The starting design was a 63-residue minibinder, with three helices and a C-terminal tail laid against a bacterial DUF192 domain-containing protein. Nothing here was measured: every structure and every effect on binding is a prediction.

Target sequence: MAGRRAVHERTGKVLAEKLEMPRTFIGRGIGLMFRRTLEPGRGMWIAPCNGIHMMFMSFAIDAVFLDGRERVRKVYRNLPAWWGVVWLEWGAHSVLELPSGSTAGIDLQPGDRVVIA

Starting design: GEEEYFRLAEEFAALLRQYSGDAAENKLEVAKDPGKRAELETLMRQFLEAARTGNEDLLPKHN

Predicted complex (target, then binder):
Amino acid sequence: MAGRRAVHERTGKVLAEKLEMPRTFIGRGIGLMFRRTLEPGRGMWIAPCNGIHMMFMSFAIDAVFLDGRERVRKVYRNLPAWWGVVWLEWGAHSVLELPSGSTAGIDLQPGDRVVIA
Amino acid sequence: GEEEYFRLAEEFAALLRQYSGDAAENKLEVAKDPGKRAELETLMRQFLEAARTGNEDLLPKHN
Repeated sequence: MAGRRAVHERTGKVLAEKLEMPRTFIGRGIGLMFRRTLEPGRGMWIAPCNGIHMMFMSFAIDAVFLDGRERVRKVYRNLPAWWGVVWLEWGAHSVLELPSGSTAGIDLQPGDRVVIA
Repeated sequence: GEEEYFRLAEEFAALLRQYSGDAAENKLEVAKDPGKRAELETLMRQFLEAARTGNEDLLPKHN
């Protein structure tokens, strides 16, 4: 099946055109590690997830943490490869991992809904 | 030793192909720093054991 599209509901701006969604705990654990690049418009929606690390990553990301109703909890912009860490994002149920810069110019506020289809 | 590491890396590369498919570019040799190599070895062992047993609790936090 084709990847999922993510849209910031309040502004109508697109966060991702084609998200990967790992189906297994192994796939979620691997995430984006060991990849050379992550193309604009791509990304990964990891659920369940309330914390991430950037070890073995080759690029920075924007991370949008969502609660159980897919509302924004917290946005981390330009989380650096290797030493970037979010230990525990309280209330988060999932995360969108997007190319660094994907959230630029998008007014993502806590409580805003992200539509993923 | 060195032979054990390469055997482990080969098994892990097969796991990556299974779960990350063609979208992934395996960079297992990127860890040329001895400390990073040891961390990679630990990670590989954790994932291979988790896959073998189905035990999610063996894995660290998500990437």

The binder's first and third helices covered a greasy surface formed by the target's short helix around Ile26 and Ile30 and its loop residues Met33, Phe34, Met55 and Phe56. The second helix reached target Phe34 and Arg36, while the tail hydrogen-bonded to target residues including His53 and Glu97. This design served as the first running best.

## Variant 1: Arg7 and Lys36

With alanine in place of Arg7 and arginine in place of Lys36, the binder was predicted to outbind the starting design by a wide margin. Position 7, in the first helix, had no steady target contact before or after. Loop position 36 rested on target Trp82 with either side chain, though arginine's flat guanidinium group may suit an indole ring better. Elsewhere, binder Tyr19 gained contact with target Ile30, and binder Lys61 lost a hydrogen bond to target His53. Neither mutation can be credited alone, and both were carried forward.

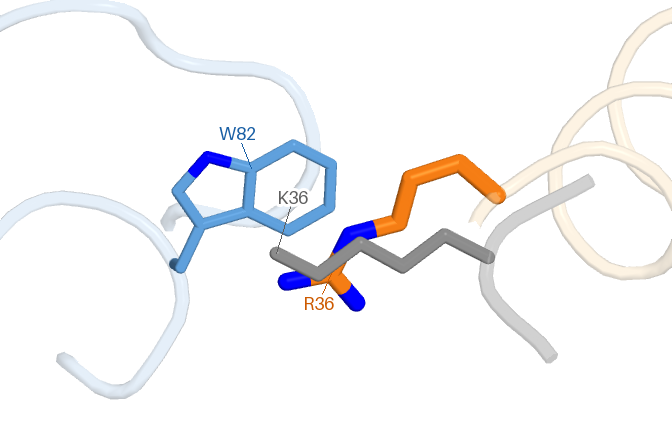
Arginine (orange, new) in place of binder Lys36 (gray, old), beside Trp82 of the target (blue). Here and below, any dashes link polar atoms that lie close in one sampled model; the text follows the consensus of the predictions, so the two can differ.

## Variant 2: Leu43

Alanine in place of Leu43 made the modelled binder far inferior to the running best. From the third helix, leucine had nestled against target Met33, Phe34 and Phe56. A methyl group probably left that hydrophobic space unfilled, and the variant could not be placed reliably.

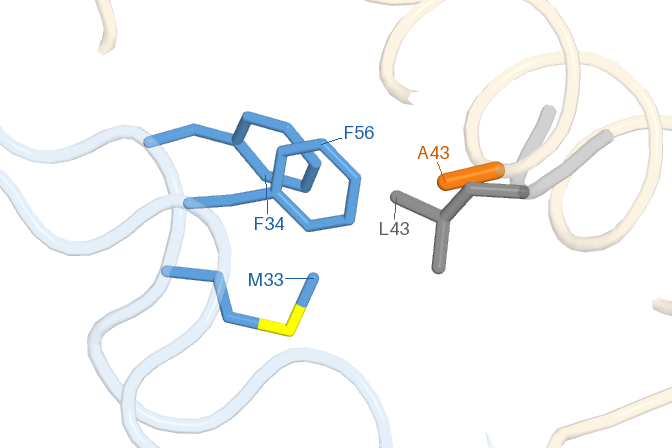
Alanine in place of Leu43, with target Met33, Phe34 and Phe56.

## Variant 3: Glu39

With phenylalanine in place of Glu39, the binder was expected to hold the target much less tightly. The glutamate, also in the third helix, had lain against target Met55. An aromatic ring would seem a reasonable partner for methionine, but no dependable pose emerged, and the contacts did not explain the loss.

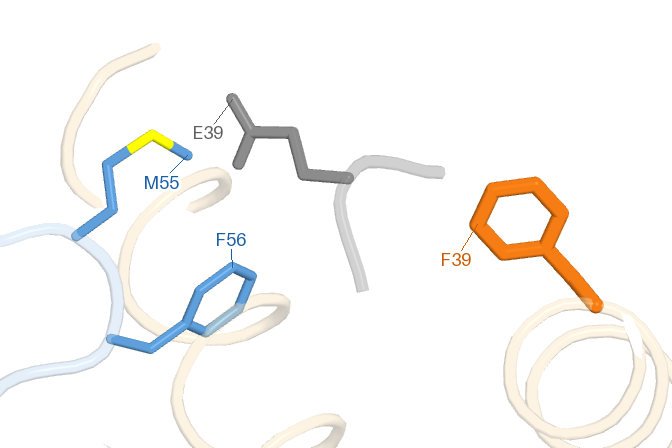
Phenylalanine in place of Glu39, overlaid on the earlier pose, with target Met55 and Phe56.

## Variant 4: Phe47

The computed verdict on lysine in place of Phe47 was greatly reduced binding. This third-helix ring had covered target Ile26, Gly29, Ile30 and Met33. Lysine gave no convincing complex, presumably because it swapped a broad nonpolar face for a flexible chain whose charge is costly to bury.

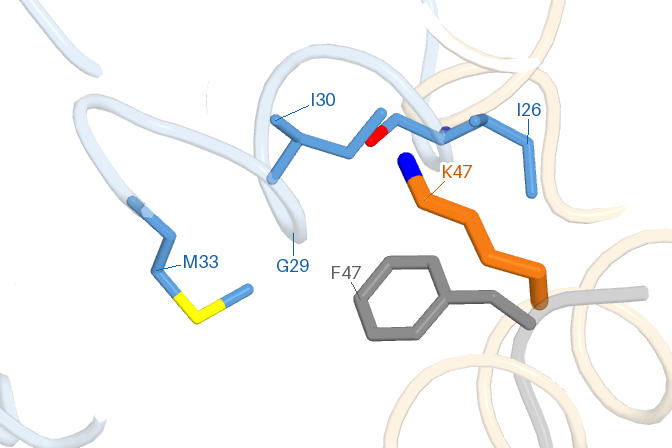
Lysine in place of Phe47, overlaid on the earlier pose, with target Ile26, Gly29, Ile30 and Met33.

## Variant 5: Leu40

Glutamine in place of Leu40 would, by the prediction, severely compromise binding. Leucine had reached from the third helix to the rings of target Phe34 and Phe56, whereas the variant's placement was uncertain. Glutamine is similar in size, so the likely trouble was a polar amide in an oily spot.

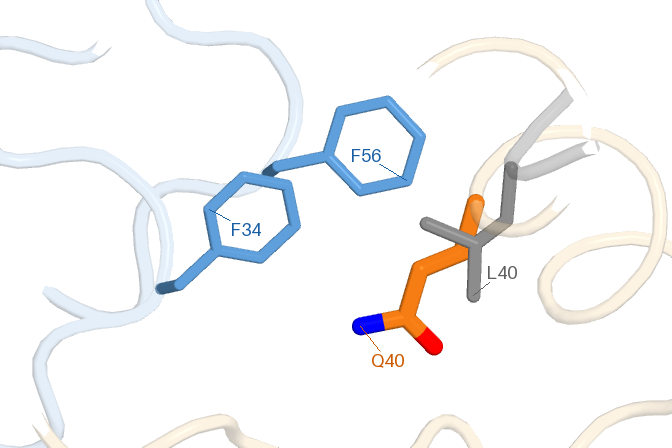
Glutamine in place of Leu40, with target Phe34 and Phe56.

## Variant 6: Glu39

Glutamine in place of Glu39 was computed to be strongly affinity-reducing. Where glutamate had leaned on target Met55, glutamine only grazed Met55 and Phe56, although binder His62 gained packing against target His53. The mutation removed a charge while keeping the shape, yet no salt bridge had been seen here, so the size of the loss remained unexplained.

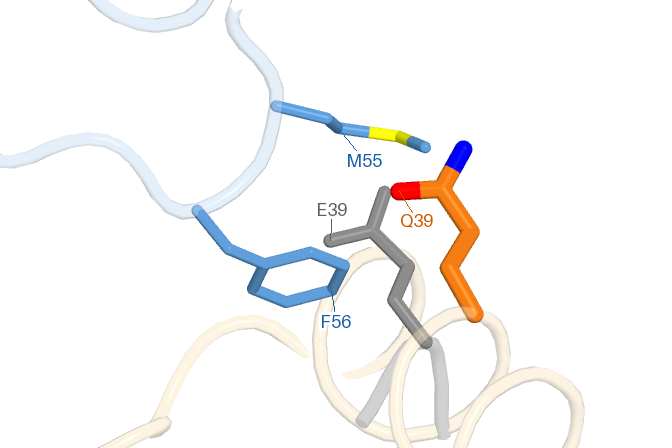
Glutamine in place of Glu39, with target Met55 and Phe56.

## Variant 7: Phe47

As long as it carried serine in place of Phe47, the binder was predicted to fall far short of the running best. Small, polar serine could hardly cover target Ile26, Gly29, Ile30 and Met33, and no clear binding mode was found. Together with the lysine result, this suggested a need for hydrophobic bulk.

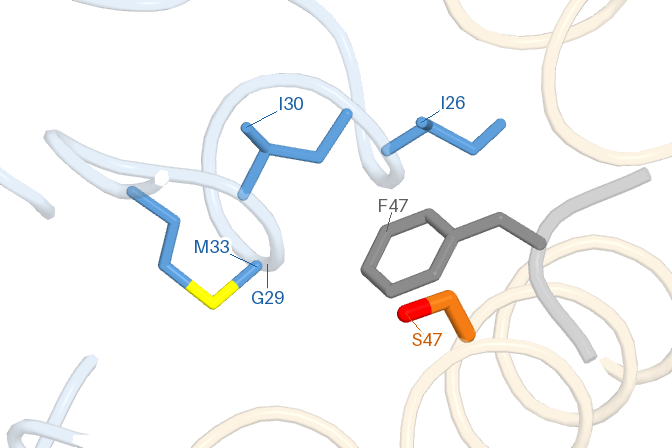
Serine in place of Phe47, with target Ile26, Gly29, Ile30 and Met33.

## Variant 8: Tyr19

In terms of predicted binding, methionine in place of Tyr19 left the design well below the running best. This first-helix tyrosine had hydrogen-bonded to target Thr24 and lain across Ile26, Gly27 and Ile30. The variant had no trustworthy pose. Glycine leaves a shallow patch on a helix, which a flat ring may cover better than a flexible chain.

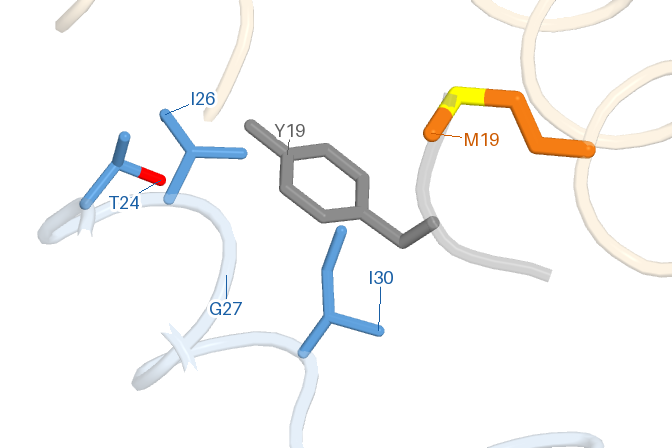
Methionine in place of Tyr19, overlaid on the earlier pose, with target Thr24, Ile26, Gly27 and Ile30.

## Variant 9: Ala23

With phenylalanine in place of Ala23, the modelled binder held the target less tightly. Alanine, in the second helix, had touched target Phe34, and the ring kept that contact while adding target Ile30 and Arg35. Touching more residues did not help, perhaps because the ring crowded an already close fit.

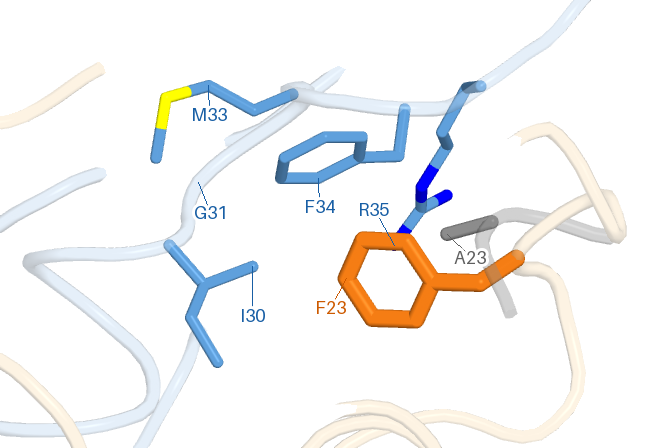
Phenylalanine in place of Ala23, with target Ile30, Phe34 and Arg35.

## Variant 10: Asn26 and Glu56

The verdict on leucine in place of Asn26 and phenylalanine in place of Glu56 was a large drop in predicted binding. The second-helix asparagine had hydrogen-bonded to the backbone of target Phe34 and sat against target Phe34 and Arg36, while the tail glutamate had touched target Phe25. Leucine's side chain cannot make that bond, but without a reliable pose or separate tests, either mutation could have been responsible.

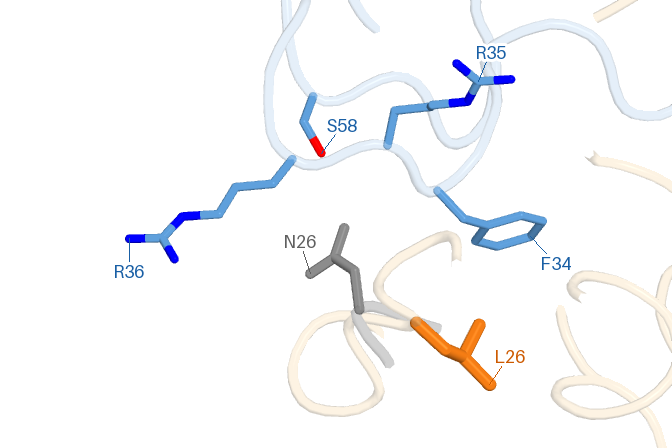
Leucine in place of Asn26, with target Phe34, Arg35, Arg36 and Ser58.

## Variant 11: Leu15 and His62

Glutamate in place of both Leu15 and His62 was expected to compromise binding badly. The first-helix leucine had met target Ile26, and the tail histidine had rested on target Cys49 while its backbone bonded to target His53. The complex became uncertain. A carboxylate shielded from water at either site could account for this, but the two effects were not separated.

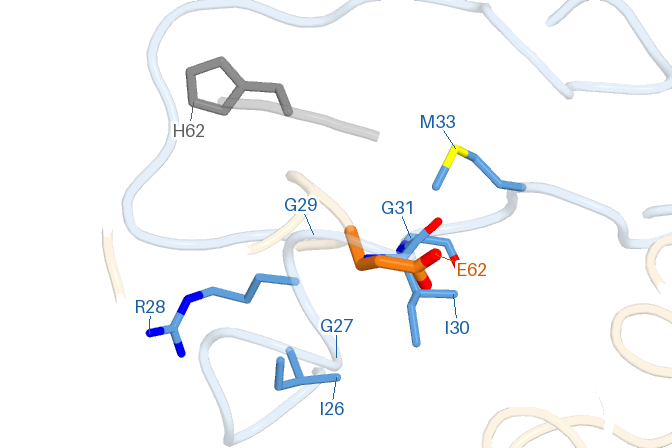
Glutamate in place of His62, overlaid on the earlier pose, with target Ile26 through Gly31 and Met33.

## Variant 12: Tyr19 and Ala50

Tryptophan in place of Tyr19, together with valine in place of Ala50, sharply reduced computed affinity. Tyrosine had fitted against target Thr24, Ile26, Gly27 and Ile30, while the third-helix alanine had just brushed target Phe25 and Ile26. Enlarging both may have overcrowded the target's short helix, though there was no firm pose to confirm it.

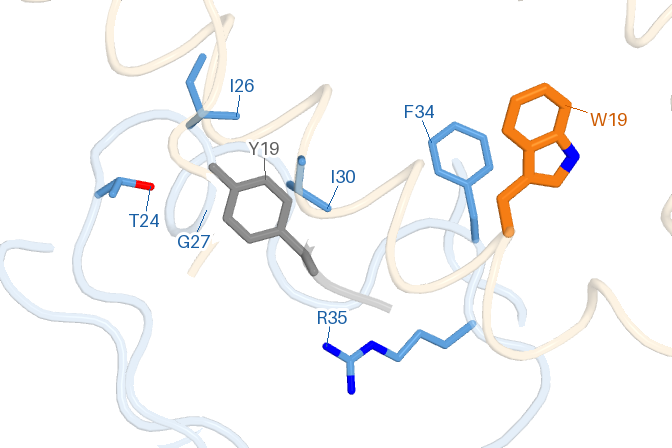
Tryptophan in place of Tyr19, overlaid on the earlier pose, with target Thr24, Ile26, Gly27 and Ile30.

## Variant 13: Asn63

With alanine in place of Asn63, the binder was predicted to underperform the running best. The terminal asparagine had hydrogen-bonded to target Glu97 and the backbone of His53. Alanine instead made a backbone bond to target Leu32 and touched Met33 and His53. Binder Val30 and Lys61 gained contacts, but binder Tyr19 lost its packing on target Gly27 and Ile30. The amide's hydrogen bonds may have helped seat the binder as a whole.

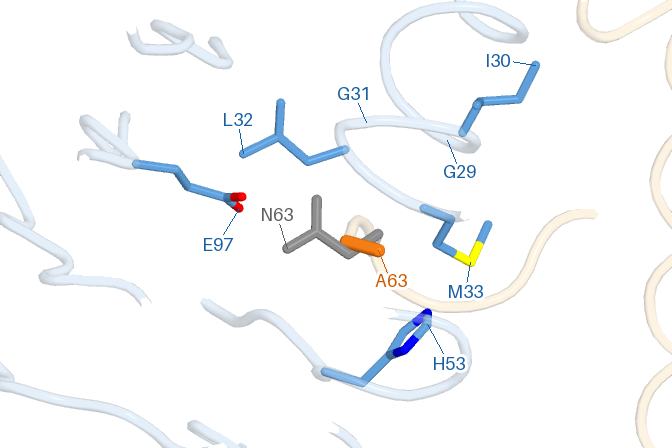
Alanine in place of Asn63, with target Leu32, Met33, His53 and Glu97.

## Variant 14: Glu29

Isoleucine in place of Glu29 made the binder inferior to the running best in modelled binding. The second-helix glutamate had no lasting target contact, whereas isoleucine reached target Phe34, and binder Lys61 picked up target Trp87. These gains did not explain the decline.

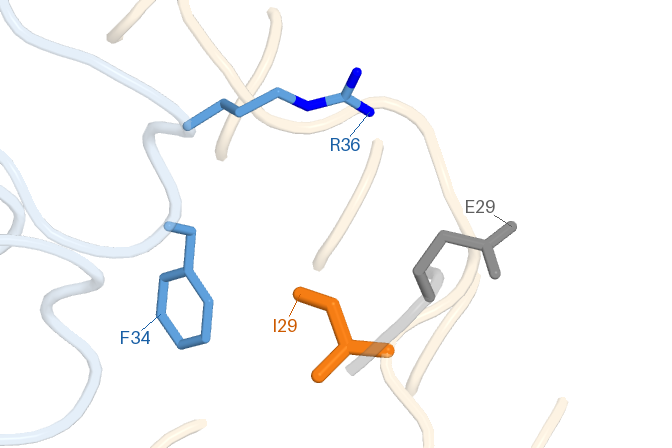
Isoleucine in place of Glu29, with target Phe34 and Arg36.

## Variant 15: Lys27

With threonine in place of Lys27, the binder was predicted to bind more tightly. Both residues touched target Phe34 from the second helix, so the contacts showed no obvious cause. A compact, uncharged side chain may sit more comfortably by a phenylalanine that is followed by two target arginines. Thr27 joined Ala7 and Arg36 in the running best.

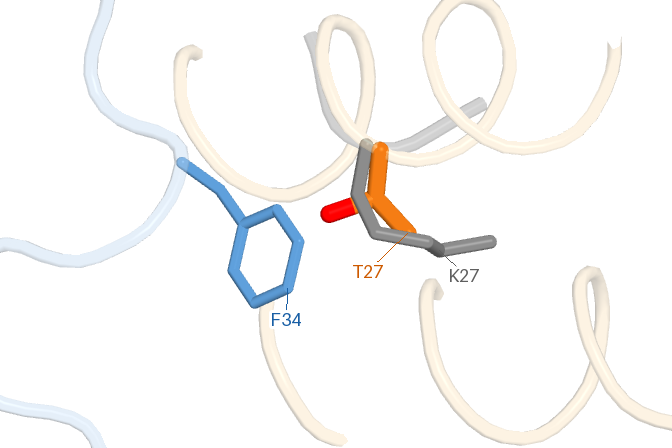
Threonine in place of Lys27, with target Phe34.

## Variant 16: Leu15 and Asp22

The computed verdict on arginine in place of Leu15 and asparagine in place of Asp22 was much weaker binding. Leucine had covered target Ile26, and the second-helix aspartate had held target Arg36 through a salt bridge and a hydrogen bond to its backbone. No credible pose remained. Adding charge at a hydrophobic contact and removing it from an ion pair were both plausible causes.

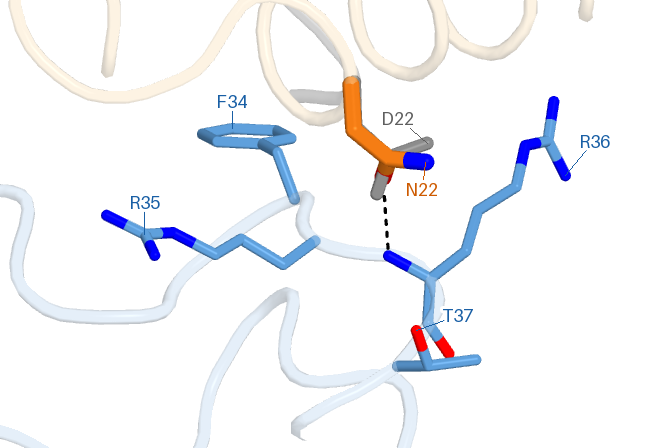
Asparagine in place of Asp22, with target Phe34, Arg35, Arg36 and Thr37.

## Variant 17: Glu39

Phenylalanine in place of Glu39, now in the design carrying Thr27, left predicted binding essentially untouched. The ring lay against target Phe56, where glutamate had met Met55, perhaps an even trade. It was not kept. The same mutation had fared very poorly alongside binder Lys27, so either the background mattered or the predictions at this position were unsteady.

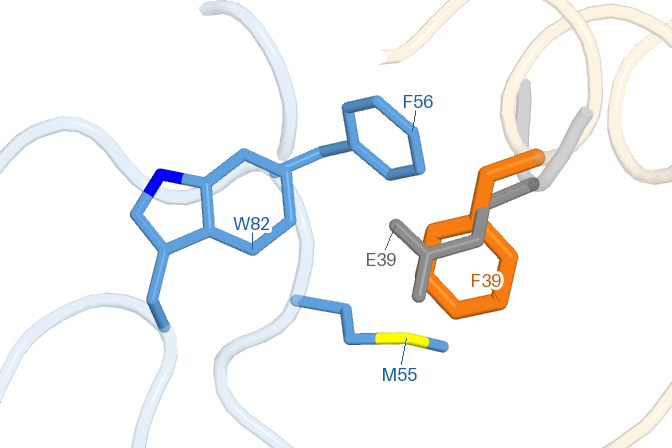
Phenylalanine in place of Glu39, with target Met55, Phe56 and Trp82.

## Variant 18: Gln18 and Asn63

Alanine in place of Gln18 with valine in place of Asn63 was modelled as heavily affinity-reducing. Position 18, in the first helix, made no consistent contact either way. Asparagine had bonded to target Glu97 and the Leu32 backbone and touched Met33 and Met57, whereas valine met only target Leu88. This echoed the alanine result at position 63, although a contribution from position 18 could not be excluded.

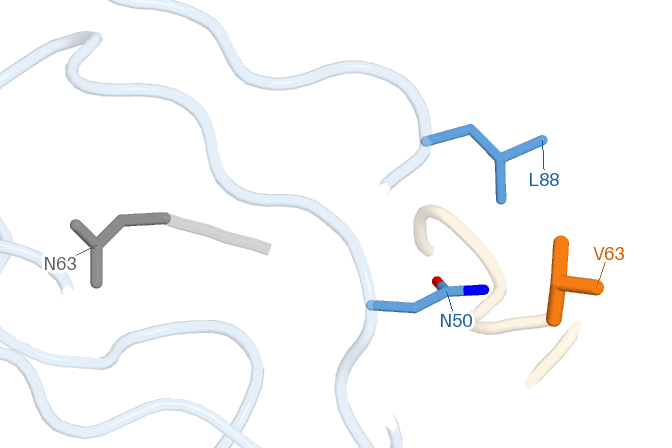
Valine in place of Asn63, with the old binder overlaid on the new pose, beside target Asn50 and Leu88.

## Variant 19: Tyr19 and Thr27

With phenylalanine in place of Tyr19 and valine in place of Thr27, the binder was predicted to outbind the running best. Phenylalanine gave up the hydrogen bond to target Thr24 but stayed on Ile26, Gly27 and Ile30, suggesting that the ring mattered more than the hydroxyl. Valine kept the contact with target Phe34, offering a methyl where threonine had a hydroxyl. The backbone of binder Lys61 also bonded to target His53 again. Both mutations plausibly suited their nonpolar partners, and both were kept, with their separate shares unknown.

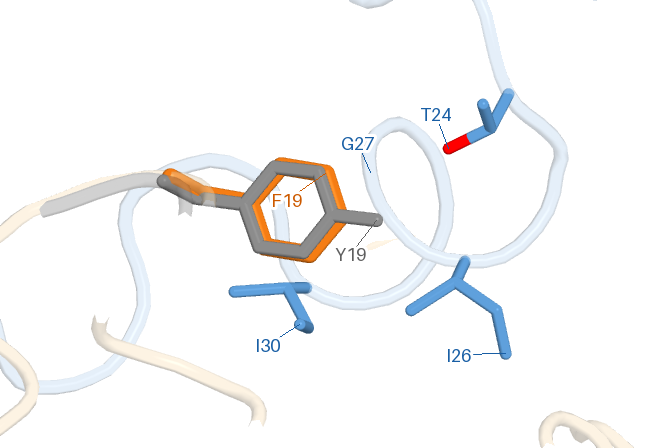
Phenylalanine in place of Tyr19, with target Thr24, Ile26, Gly27 and Ile30.

## The resulting design and what the target wants

Variant 19 was the best design overall: GEEEYFALAEEFAALLRQFSGDAAENVLEVAKDPGRRAELETLMRQFLEAARTGNEDLLPKHN

It differed from the start by Ala7, Phe19, Val27 and Arg36, had a confidently modelled interface, and was predicted to bind far better.

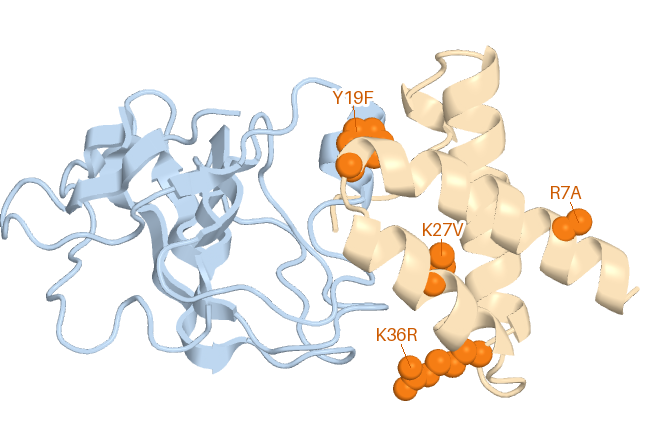
The whole final complex, with the target pale blue, the binder pale orange and the side chains that differ from the start as orange spheres.

The predictions favored a hydrophobic face matched to target Ile26, Ile30, Met33, Phe34 and Phe56. On the binder, that meant leucine-sized nonpolar side chains at 40 and 43, a large hydrophobic one at 47, and a phenylalanine or tyrosine ring at 19. Leucine at 15 probably belonged to this face too, though it was only changed in pairs. Beside target Phe34, they preferred a small residue at binder position 23 and a compact, uncharged one at 27.

Around that face, they favored keeping binder Asn63 for its hydrogen bonds to target Glu97 and nearby backbone. Paired mutations gave more tentative support to binder Asp22 opposite target Arg36, binder Asn26 on the target Phe34 backbone, binder His62 by target Cys49, and binder Arg36 against target Trp82. Glutamate was the safest choice at binder position 39, for reasons that stayed unclear.

The predictions went against shrinking the central hydrophobic side chains, making them polar or charged, or removing the Asn63 amide. They also discouraged adding hydrophobic bulk at binder positions 23 and 29, where new contacts came with weaker computed binding.